Researcher: The target is small redox-active disulfide protein 2 from Acidaminobacter, possibly just one domain of it, and the binder is a 126-residue nanobody.

The target sequence is MLIKIYGHGCDKCEKMYTLVLEILAEKGMEAEVEKVESLMDIYKAGVMTTPAMSIDGTMVYAANAVPGRSSLEALLLKNKG

The starting nanobody is QVQLVESGGGLVQAGGSLRLSCAVSGRLPSDFVGGWFRQAPGKEREFVATIFWTTGTLLYADSVKGRFTISRDTAKNMVFLQMNSLKIEDTALYYCAVIQIDIISEYKRRFRPAYWGQGTQVTVSS

Structure prediction before any mutation:
């Protein structure tokens, strides 16, 4: 399971990244987590709104807000490999 | 390999206290999450508490906040769970866990499969 968190210079994106790490620890989930902060890489991924998150190459979240913890947990559990 | 040995379980009256210990041996990663999980008969294993080893960040399940404290001894490679104000619903098999975190780059982390102990039984009586 490869999780990418997209955002450049973004406090909401850092908060979302921290929440993902916490949920992975709480659930004992195996995953790779990558922060994508390069504007070129964000653009190449087709990301128009940050924070955004992809799981195994599929964009599963994009909004100008940090998702609620239970919503984020559900996204991670639904998409675990 | 990492090996985990729990101890400190037992029978205790409601309102009492127990201290669980987890000895971590073998080749330890430079960073990991240490934690406690529990499983009551007929239920799924649930999160109790974790500590991020390098940052010291603590996480607790809502059901144990204010009653349980996770801690560590980095010199002895031990993880502890102080359990106070124990309730009948705290009865379970308690597992120590270690989740290795590989730091691949400043932008990438890998959470490995958890290592689990054999478990130590905690039984809370009325």
């Amino acid at each position: 399971m490869l999780i990418k968190i997209y955002g450049h210079g973004c406090d909401k994106c850092e908060k979302m990244y921290t929440l993902v790490l916490e949920i992975l620890a709480e659930k004992g989930m195996e995953a790779e987590v990558e922060k994508v902060e390069s504007l070129m890489d964000i653009y190449k991924a087709g990301v128009m709104t940050t924070p955004a998150m992809s799981i195994d190459g599929t964009m599963v979240y994009a909004a100008n807000a940090v998702p609620g913890r239970s919503s984020l947990e559900a996204l991670l559990l639904k998409n675990k490999g | 390999q990492v090996q985990l040995v729990e101890s400190g379980g037992g029978l205790v009256q409601a309102g009492g206290s127990l201290r669980l210990s987890c000895a971590v041996s073998g080749r330890l990663p430079s960073d990991f999450v240490g934690g406690w999980f529990r499983q009551a008969p007929g239920k799924e294993r649930e999160f109790v508490a974790t500590i991020f080893w390098t940052t010291g960040t603590l996480l607790y399940a809502d059901s144990v906040k204010g009653r349980f404290t996770i801690s560590r001894d980095t010199a002895k490679n031990m993880v502890f769970l102080q359990m106070n104000s124990l309730k009948i619903e705290d009865t379970a098999l308690y597992y120590c866990a270690v989740i290795q975190i590989d730091i691949i780059s400043e932008y990438k982390r890998r959470f490995r499969p958890a290592y689990w102990g054999q478990g130590t039984q905690v039984t809370v009586s009325s």

Numbering runs sequentially along each chain, with no antibody scheme. What does the site look like?

Modeller: It spans a helix, a strand and the loop between them. The target's helix presents L21, L24 and A25 alongside acidic E22 and E26, and meets residues from the nanobody's framework and all three CDRs. CDR3 also runs along the target from E30 to E37, hydrogen bonding backbone to backbone with A31, V33 and K35. All structures and outcomes here are computed, and none has been confirmed by experiment.

Researcher: The starting design is the running best for the first trial. Would one anticipate the E106P+Y107T variant to bind less well?

Modeller: No, better binding is predicted, and both mutations are carried forward. In CDR3, threonine keeps the tyrosine's backbone hydrogen bond and packing with target K35, but gives up its contact with E37. Position 106 has no steady target contact before or after, while binder F52 gains packing against target L21. Proline restricts the backbone and threonine suits extended strands, so the pair may help the loop hold its shape, though neither can be credited alone.

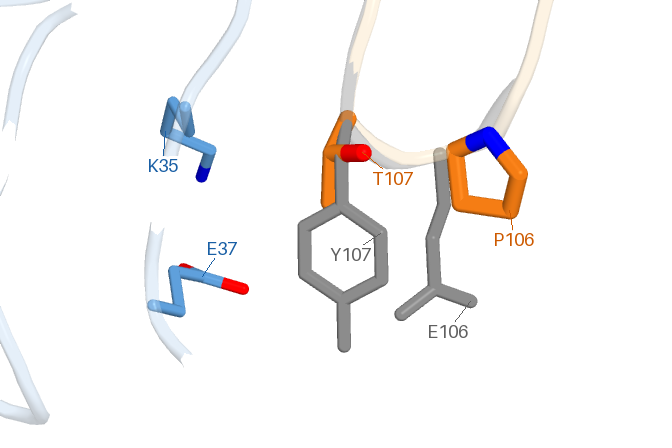
Y107T and E106P near target K35 and E37, with old side chains in gray, new ones in orange and target residues in blue. These views use one predicted model apiece and draw its polar contacts as dashes; the text follows the consensus of the predictions, so the two can differ.

Researcher: Should T107S go into the affinity-maturation round?

Modeller: It is optional, as predicted binding is about the same, and the running best keeps threonine. Serine lacks threonine's methyl group and no longer packs against target K35, but the backbone hydrogen bond survives. That suggests the backbone pairing matters more here than the side-chain contact.

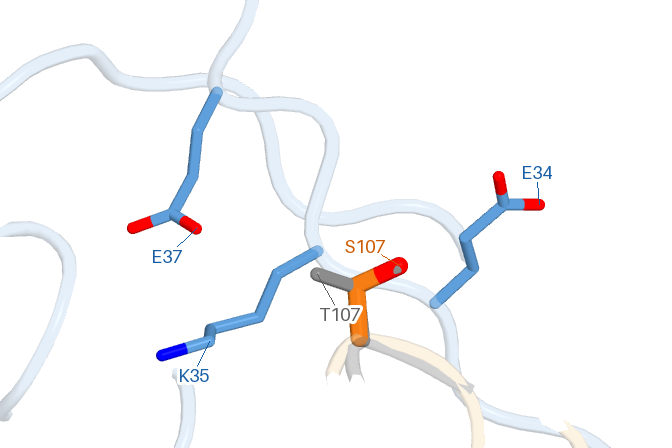
T107S with target E34, K35 and E37.

Researcher: I need a binder at least as good as the running best. Does F111L clear that bar?

Modeller: No, it is predicted to fall far short. This CDR3 phenylalanine rests on target L21 and L24 while its backbone bonds to A31, tying the helix and strand contacts together. With leucine, no reliable binding arrangement emerges. Leucine is hydrophobic too, so the size and flat shape of the ring are probably what this patch needs.

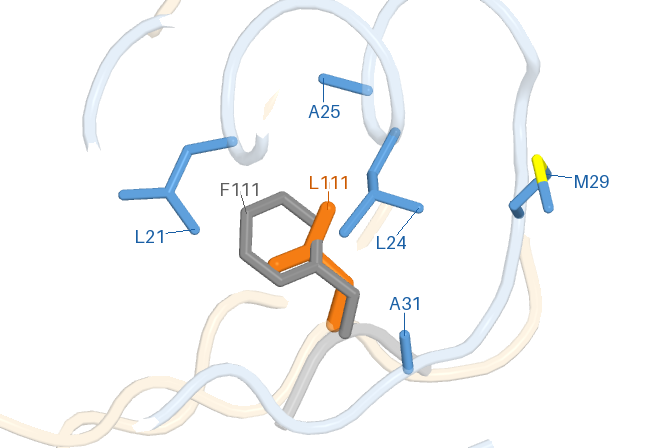
F111L with target L21, L24, A25, M29 and A31.

Researcher: True or false: compared with the running best, K108R changes binding very little.

Modeller: True, by prediction, so lysine stays for now. In CDR3 it lies against target E32 and E34 and forms a salt bridge with E32. Arginine's broader charged group bridges to both glutamates, and binder I104 comes into contact with E32. The added contacts bring no clear benefit, perhaps because either positive side chain already suits this acidic surface.

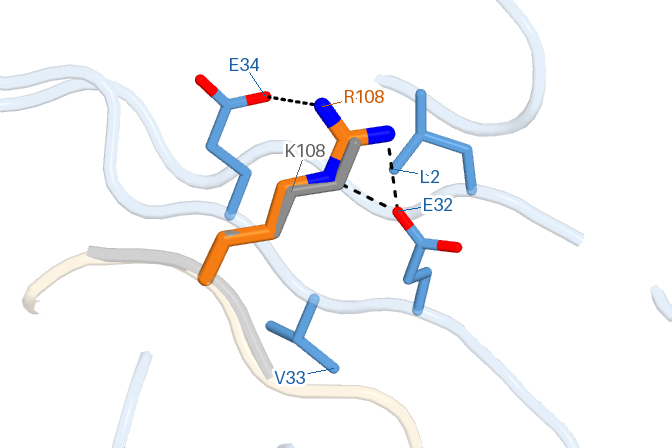
K108R with target L2, E32, V33 and E34.

Researcher: Is T50Y+F52W+R109W likely to strengthen binding?

Modeller: No, it is predicted to weaken it greatly, and the complex cannot be placed with confidence. In the running best, CDR2's T50 grazes target A25, F52 sits against L21 and A25, and CDR3's R109 pairs its backbone with target V33. Introducing three large aromatic side chains may overcrowd the interface, but this trial cannot say which is responsible.

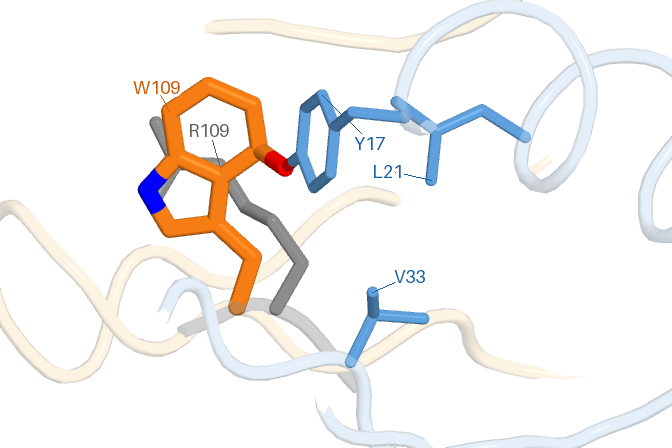
R109W, one of this trial's mutations, with target Y17, L21 and V33.

Researcher: What is your verdict on F52Y+R109Q+F111V: a help, a hindrance, or neither?

Modeller: A large hindrance in the prediction, and the nanobody shifts on the target. Y52 only brushes target T18 and L21, where phenylalanine packed against L21 and A25. Q109 keeps the backbone bond to target V33 and adds a hydrogen bond to Y17. V111 retains the contacts with L21, L24 and A31 and also reaches A25.

Elsewhere, binder T50 gains a hydrogen bond to target E22, and binder L59 moves from E22 to T18. However, binder V33 and F47 lose their contacts with target A25 and E26, and binder E44 comes close to the like charge of target E73. The new contacts apparently do not make up for the disturbed fit on the helix.

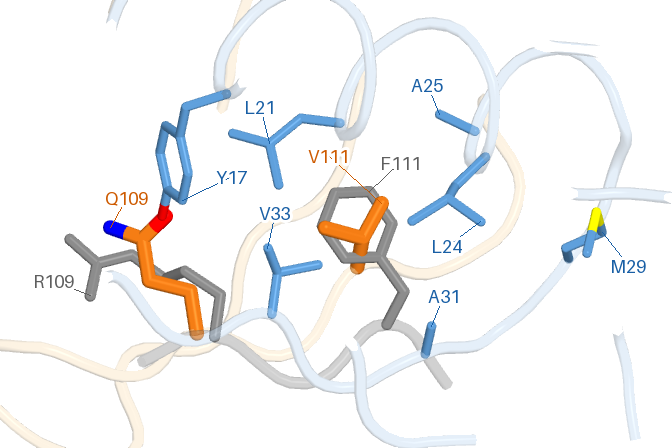
F111V and R109Q with target Y17, L21, L24, A25, M29, A31 and V33.

Researcher: Would one anticipate P113Y to bind less well than the running best?

Modeller: Yes, much weaker binding is anticipated. This CDR3 proline lies against target E30, in the connecting loop, and the tyrosine variant has no trustworthy pose. Tyrosine adds bulk and removes proline's restraint on the backbone, and either change could unsettle the neighbouring stretch that carries F111.

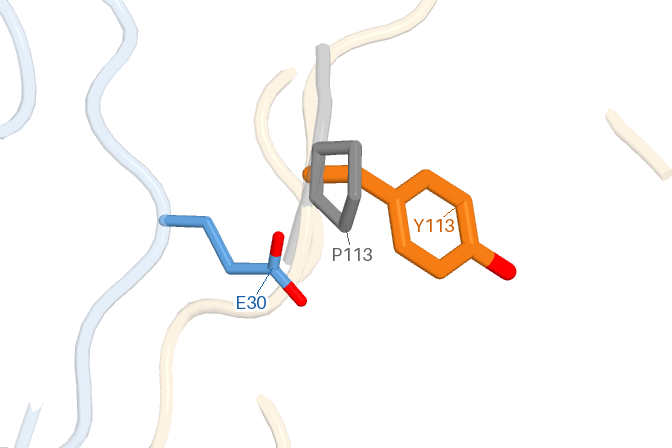
P113Y beside target E30, with the variant laid onto the earlier design's pose.

Researcher: Should R109Y go into the maturation round?

Modeller: No, it seems to undermine predicted binding severely, leaving no convincing complex. The arginine's steady contact is its backbone hydrogen bond with target V33, which tyrosine could also make in principle, so the contacts alone do not explain this. A rigid ring may fit poorly where a flexible chain can bend, or the positive charge may matter near so acidic a site.

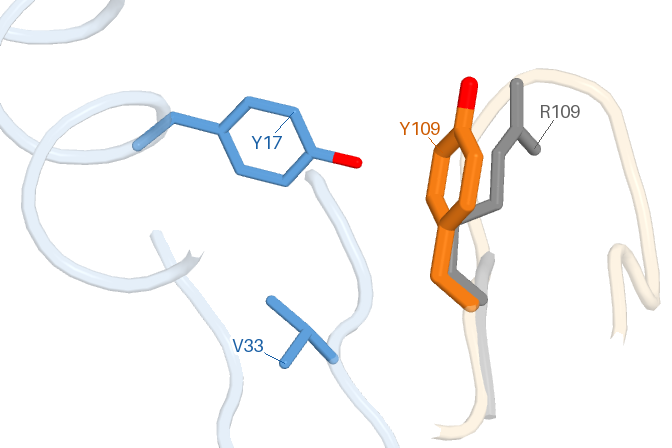
R109Y with target Y17 and V33.

Researcher: Does I99G+F111Y+R112V at least match the running best?

Modeller: No, its predicted binding is far poorer, and its placement is uncertain. All three positions are in CDR3. Glycine removes the side chain that packed against target A25, tyrosine brings a polar hydroxyl to the ring lying on L21 and L24, and valine replaces an arginine that hardly reached E30. The first two look the likelier problems, but their effects are not separated.

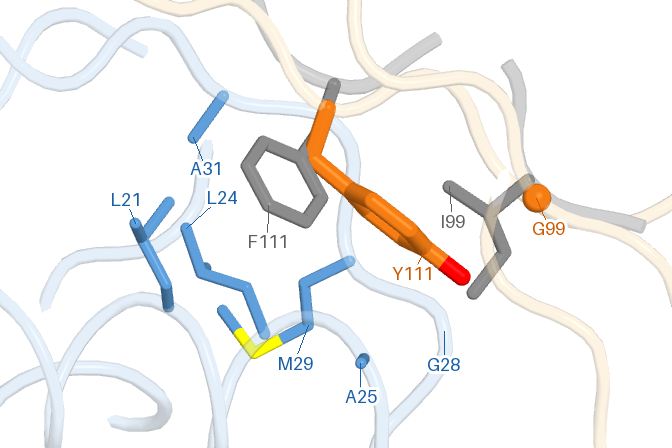
F111Y and I99G with target L21, L24, A25, G28, M29 and A31.

Researcher: True or false: V33I+F52Y changes binding very little.

Modeller: False; predicted binding deteriorates sharply, with no dependable pose. Binder V33, in CDR1, and F52 both rest against target A25, and F52 also contacts L21. Each mutation adds only a little bulk, but alanine's tiny side chain lets the binder approach closely and may leave no spare room. The tyrosine hydroxyl may also lack a partner there. Either mutation could be responsible.

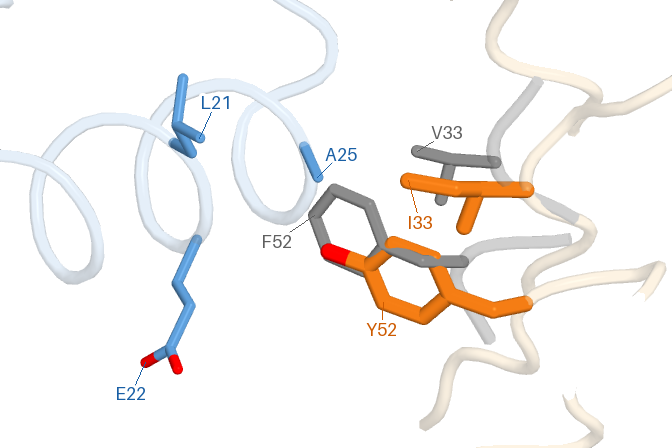
F52Y and V33I with target L21, E22 and A25.

Researcher: Is L58E+I103P+R112L likely to strengthen binding?

Modeller: No, a large loss is predicted, and the binder finds no credible position. Neither L58 in CDR2 nor I103 in CDR3 steadily touches the target, and R112 only skims target E30, so direct contacts offer little explanation. Proline might distort CDR3, or the more negative overall charge might disfavor approach to the target's glutamates.

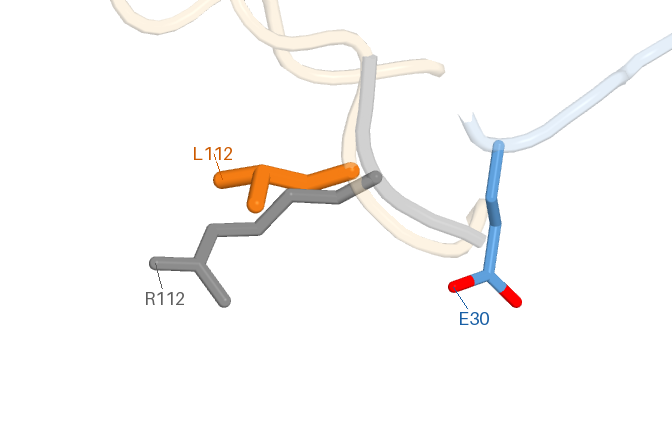
R112L, one of this trial's mutations, beside target E30.

Researcher: And L59M: a help, a hindrance, or neither?

Modeller: A major hindrance to predicted binding. The CDR2 leucine packs against target E22, and methionine keeps that contact while extending to E26. The contacts do not account for the drop. Possibly the branched leucine sits more firmly against the helix than a longer, more flexible chain does.

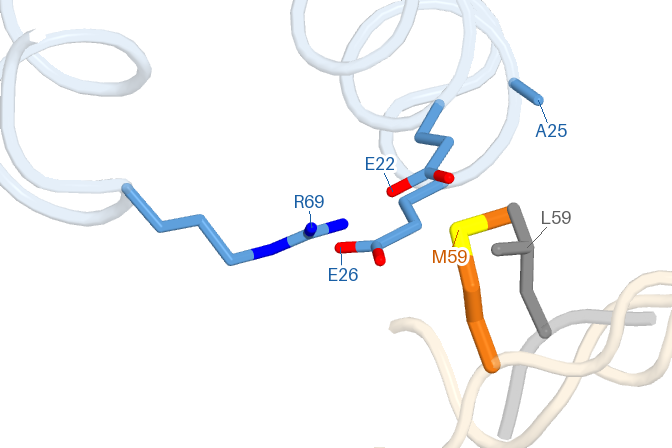
L59M with target E22, A25, E26 and R69.

Researcher: Would one anticipate P29L+K108R+R112L to bind less well than the running best?

Modeller: No, one would anticipate better binding, and all three mutations join the running best. Position 29, in CDR1, has no steady target contact either way, and L112 skims target E30 as the arginine did. R108 keeps lysine's packing on target E32 and E34 and its salt bridge to E32, while binder I104 gains contact with E32.

Since K108R alone was about neutral, the gain presumably involves the other mutations or the combination, perhaps through loop shape. It also suggests that R112L was not by itself the cause of the loss with L58E+I103P+R112L.

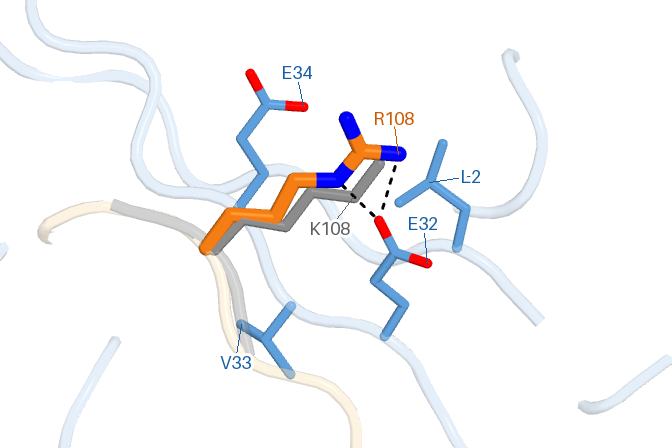
K108R, one of this trial's mutations, with target L2, E32, V33 and E34.

Researcher: Should R110Q go into the maturation round?

Modeller: No, it is expected to weaken binding. This CDR3 arginine lies against target E32 and forms a salt bridge with it. Glutamine keeps the packing and makes a hydrogen bond to the backbone of target A31, but it has no charge. That bond appears to be an inadequate substitute for the salt bridge.

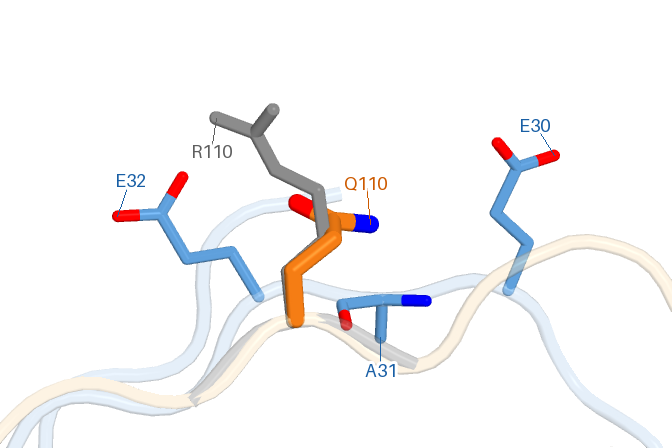
R110Q with target E30, A31 and E32.

Researcher: My bar is still the running best. Does A114P clear it?

Modeller: Yes, it is predicted to surpass it, and the mutation is kept. Alanine at this late CDR3 position has no steady target contact, whereas proline packs against target G28. Glycine has no side chain, so the ring can lie close to the target's loop. A proline next to binder P113 may also stiffen CDR3 in a useful shape.

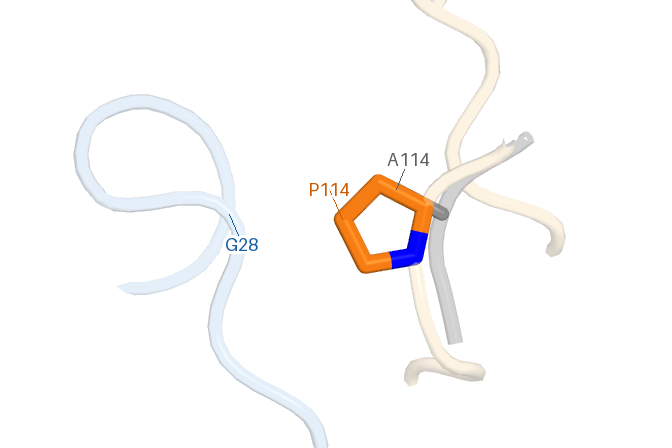
A114P beside target G28.

Researcher: True or false: R109W, on its own, changes binding very little.

Modeller: False; modelled binding is much worse. Tryptophan keeps the backbone bond with target V33 and adds packing against L21, but binder F52 loses its own contact with L21. Salt bridges present in the running best also disappear, from binder R108 to target E34 and from binder R110 to target E30. The ring seems to compete with F52 and disturb its neighbours. Together with R109Y, this argues against large aromatics here.

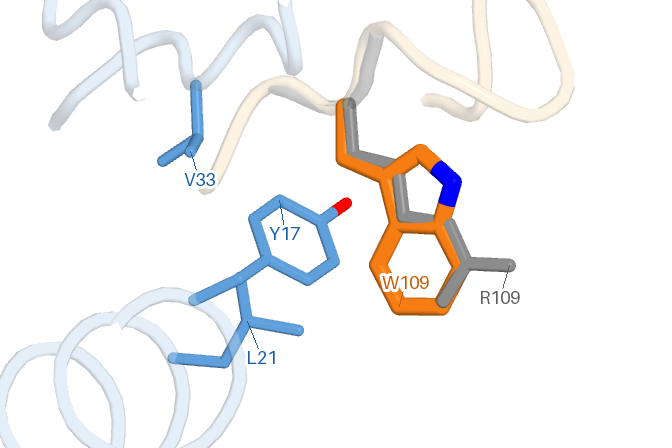
R109W with target Y17, L21 and V33.

Researcher: Is I103P+R108K likely to strengthen binding?

Modeller: No, it probably weakens it, according to the prediction. Position 103 has no steady target contact with either residue. Lysine at 108 keeps arginine's packing and the salt bridge to target E32, but loses the one to E34. Lysine and arginine were comparable earlier, which casts some suspicion on the proline, although the surrounding sequence has changed and I103P is not isolated.

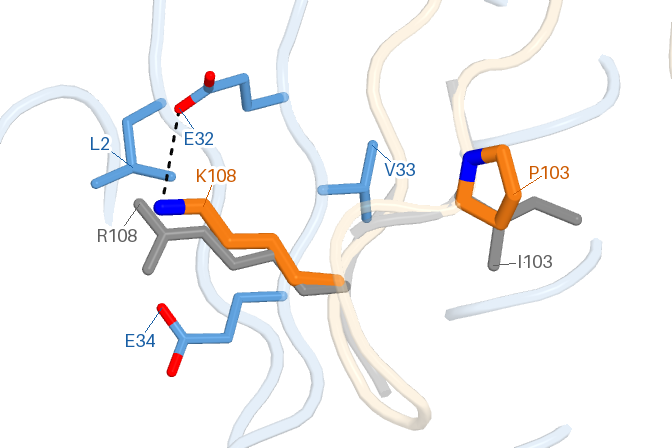
R108K and I103P with target L2, E32, V33 and E34.

Researcher: Which design is best overall?

Modeller: The one carrying P29L+E106P+Y107T+K108R+R112L+A114P. It is predicted to bind far better than the starting nanobody, with a confidently modelled interface.

Its sequence is QVQLVESGGGLVQAGGSLRLSCAVSGRLLSDFVGGWFRQAPGKEREFVATIFWTTGTLLYADSVKGRFTISRDTAKNMVFLQMNSLKIEDTALYYCAVIQIDIISPTRRRFLPPYWGQGTQVTVSS

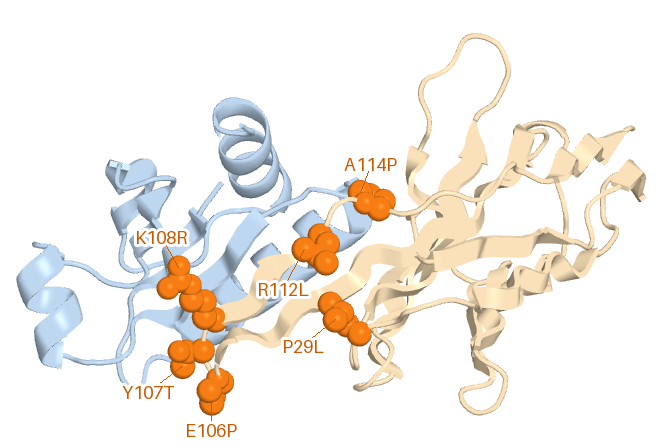
The final complex, with the target in pale blue, the binder in pale orange and side chains that differ from the start as orange spheres.

Researcher: So what does this target want from a binder?

Modeller: The predictions favor a close hydrophobic fit on the helix and backbone pairing along the strand. Binder F111 covers target L21, L24 and A25, with binder V33, F52 and I99 gathered around A25. Binder L59 meets target E22, and framework F37 and F47 meet E26. Binder positions 107, 109 and 111 make the backbone bonds to target K35, V33 and A31.

Along that strand, they favor a small threonine or serine at 107, arginine at 109, and positive side chains at 108 and 110 facing target E30, E32 and E34. Prolines at 113 and 114 suit the target's loop at E30 and G28.

They disfavor leucine at 111, large aromatics at 109, tyrosine at 113, methionine at 59 and neutral glutamine at 110. Extra bulk around target A25 and proline at binder 103 also look risky, though both appear only in combinations. Added contacts are no guarantee of better predicted binding, especially when they displace ones already there.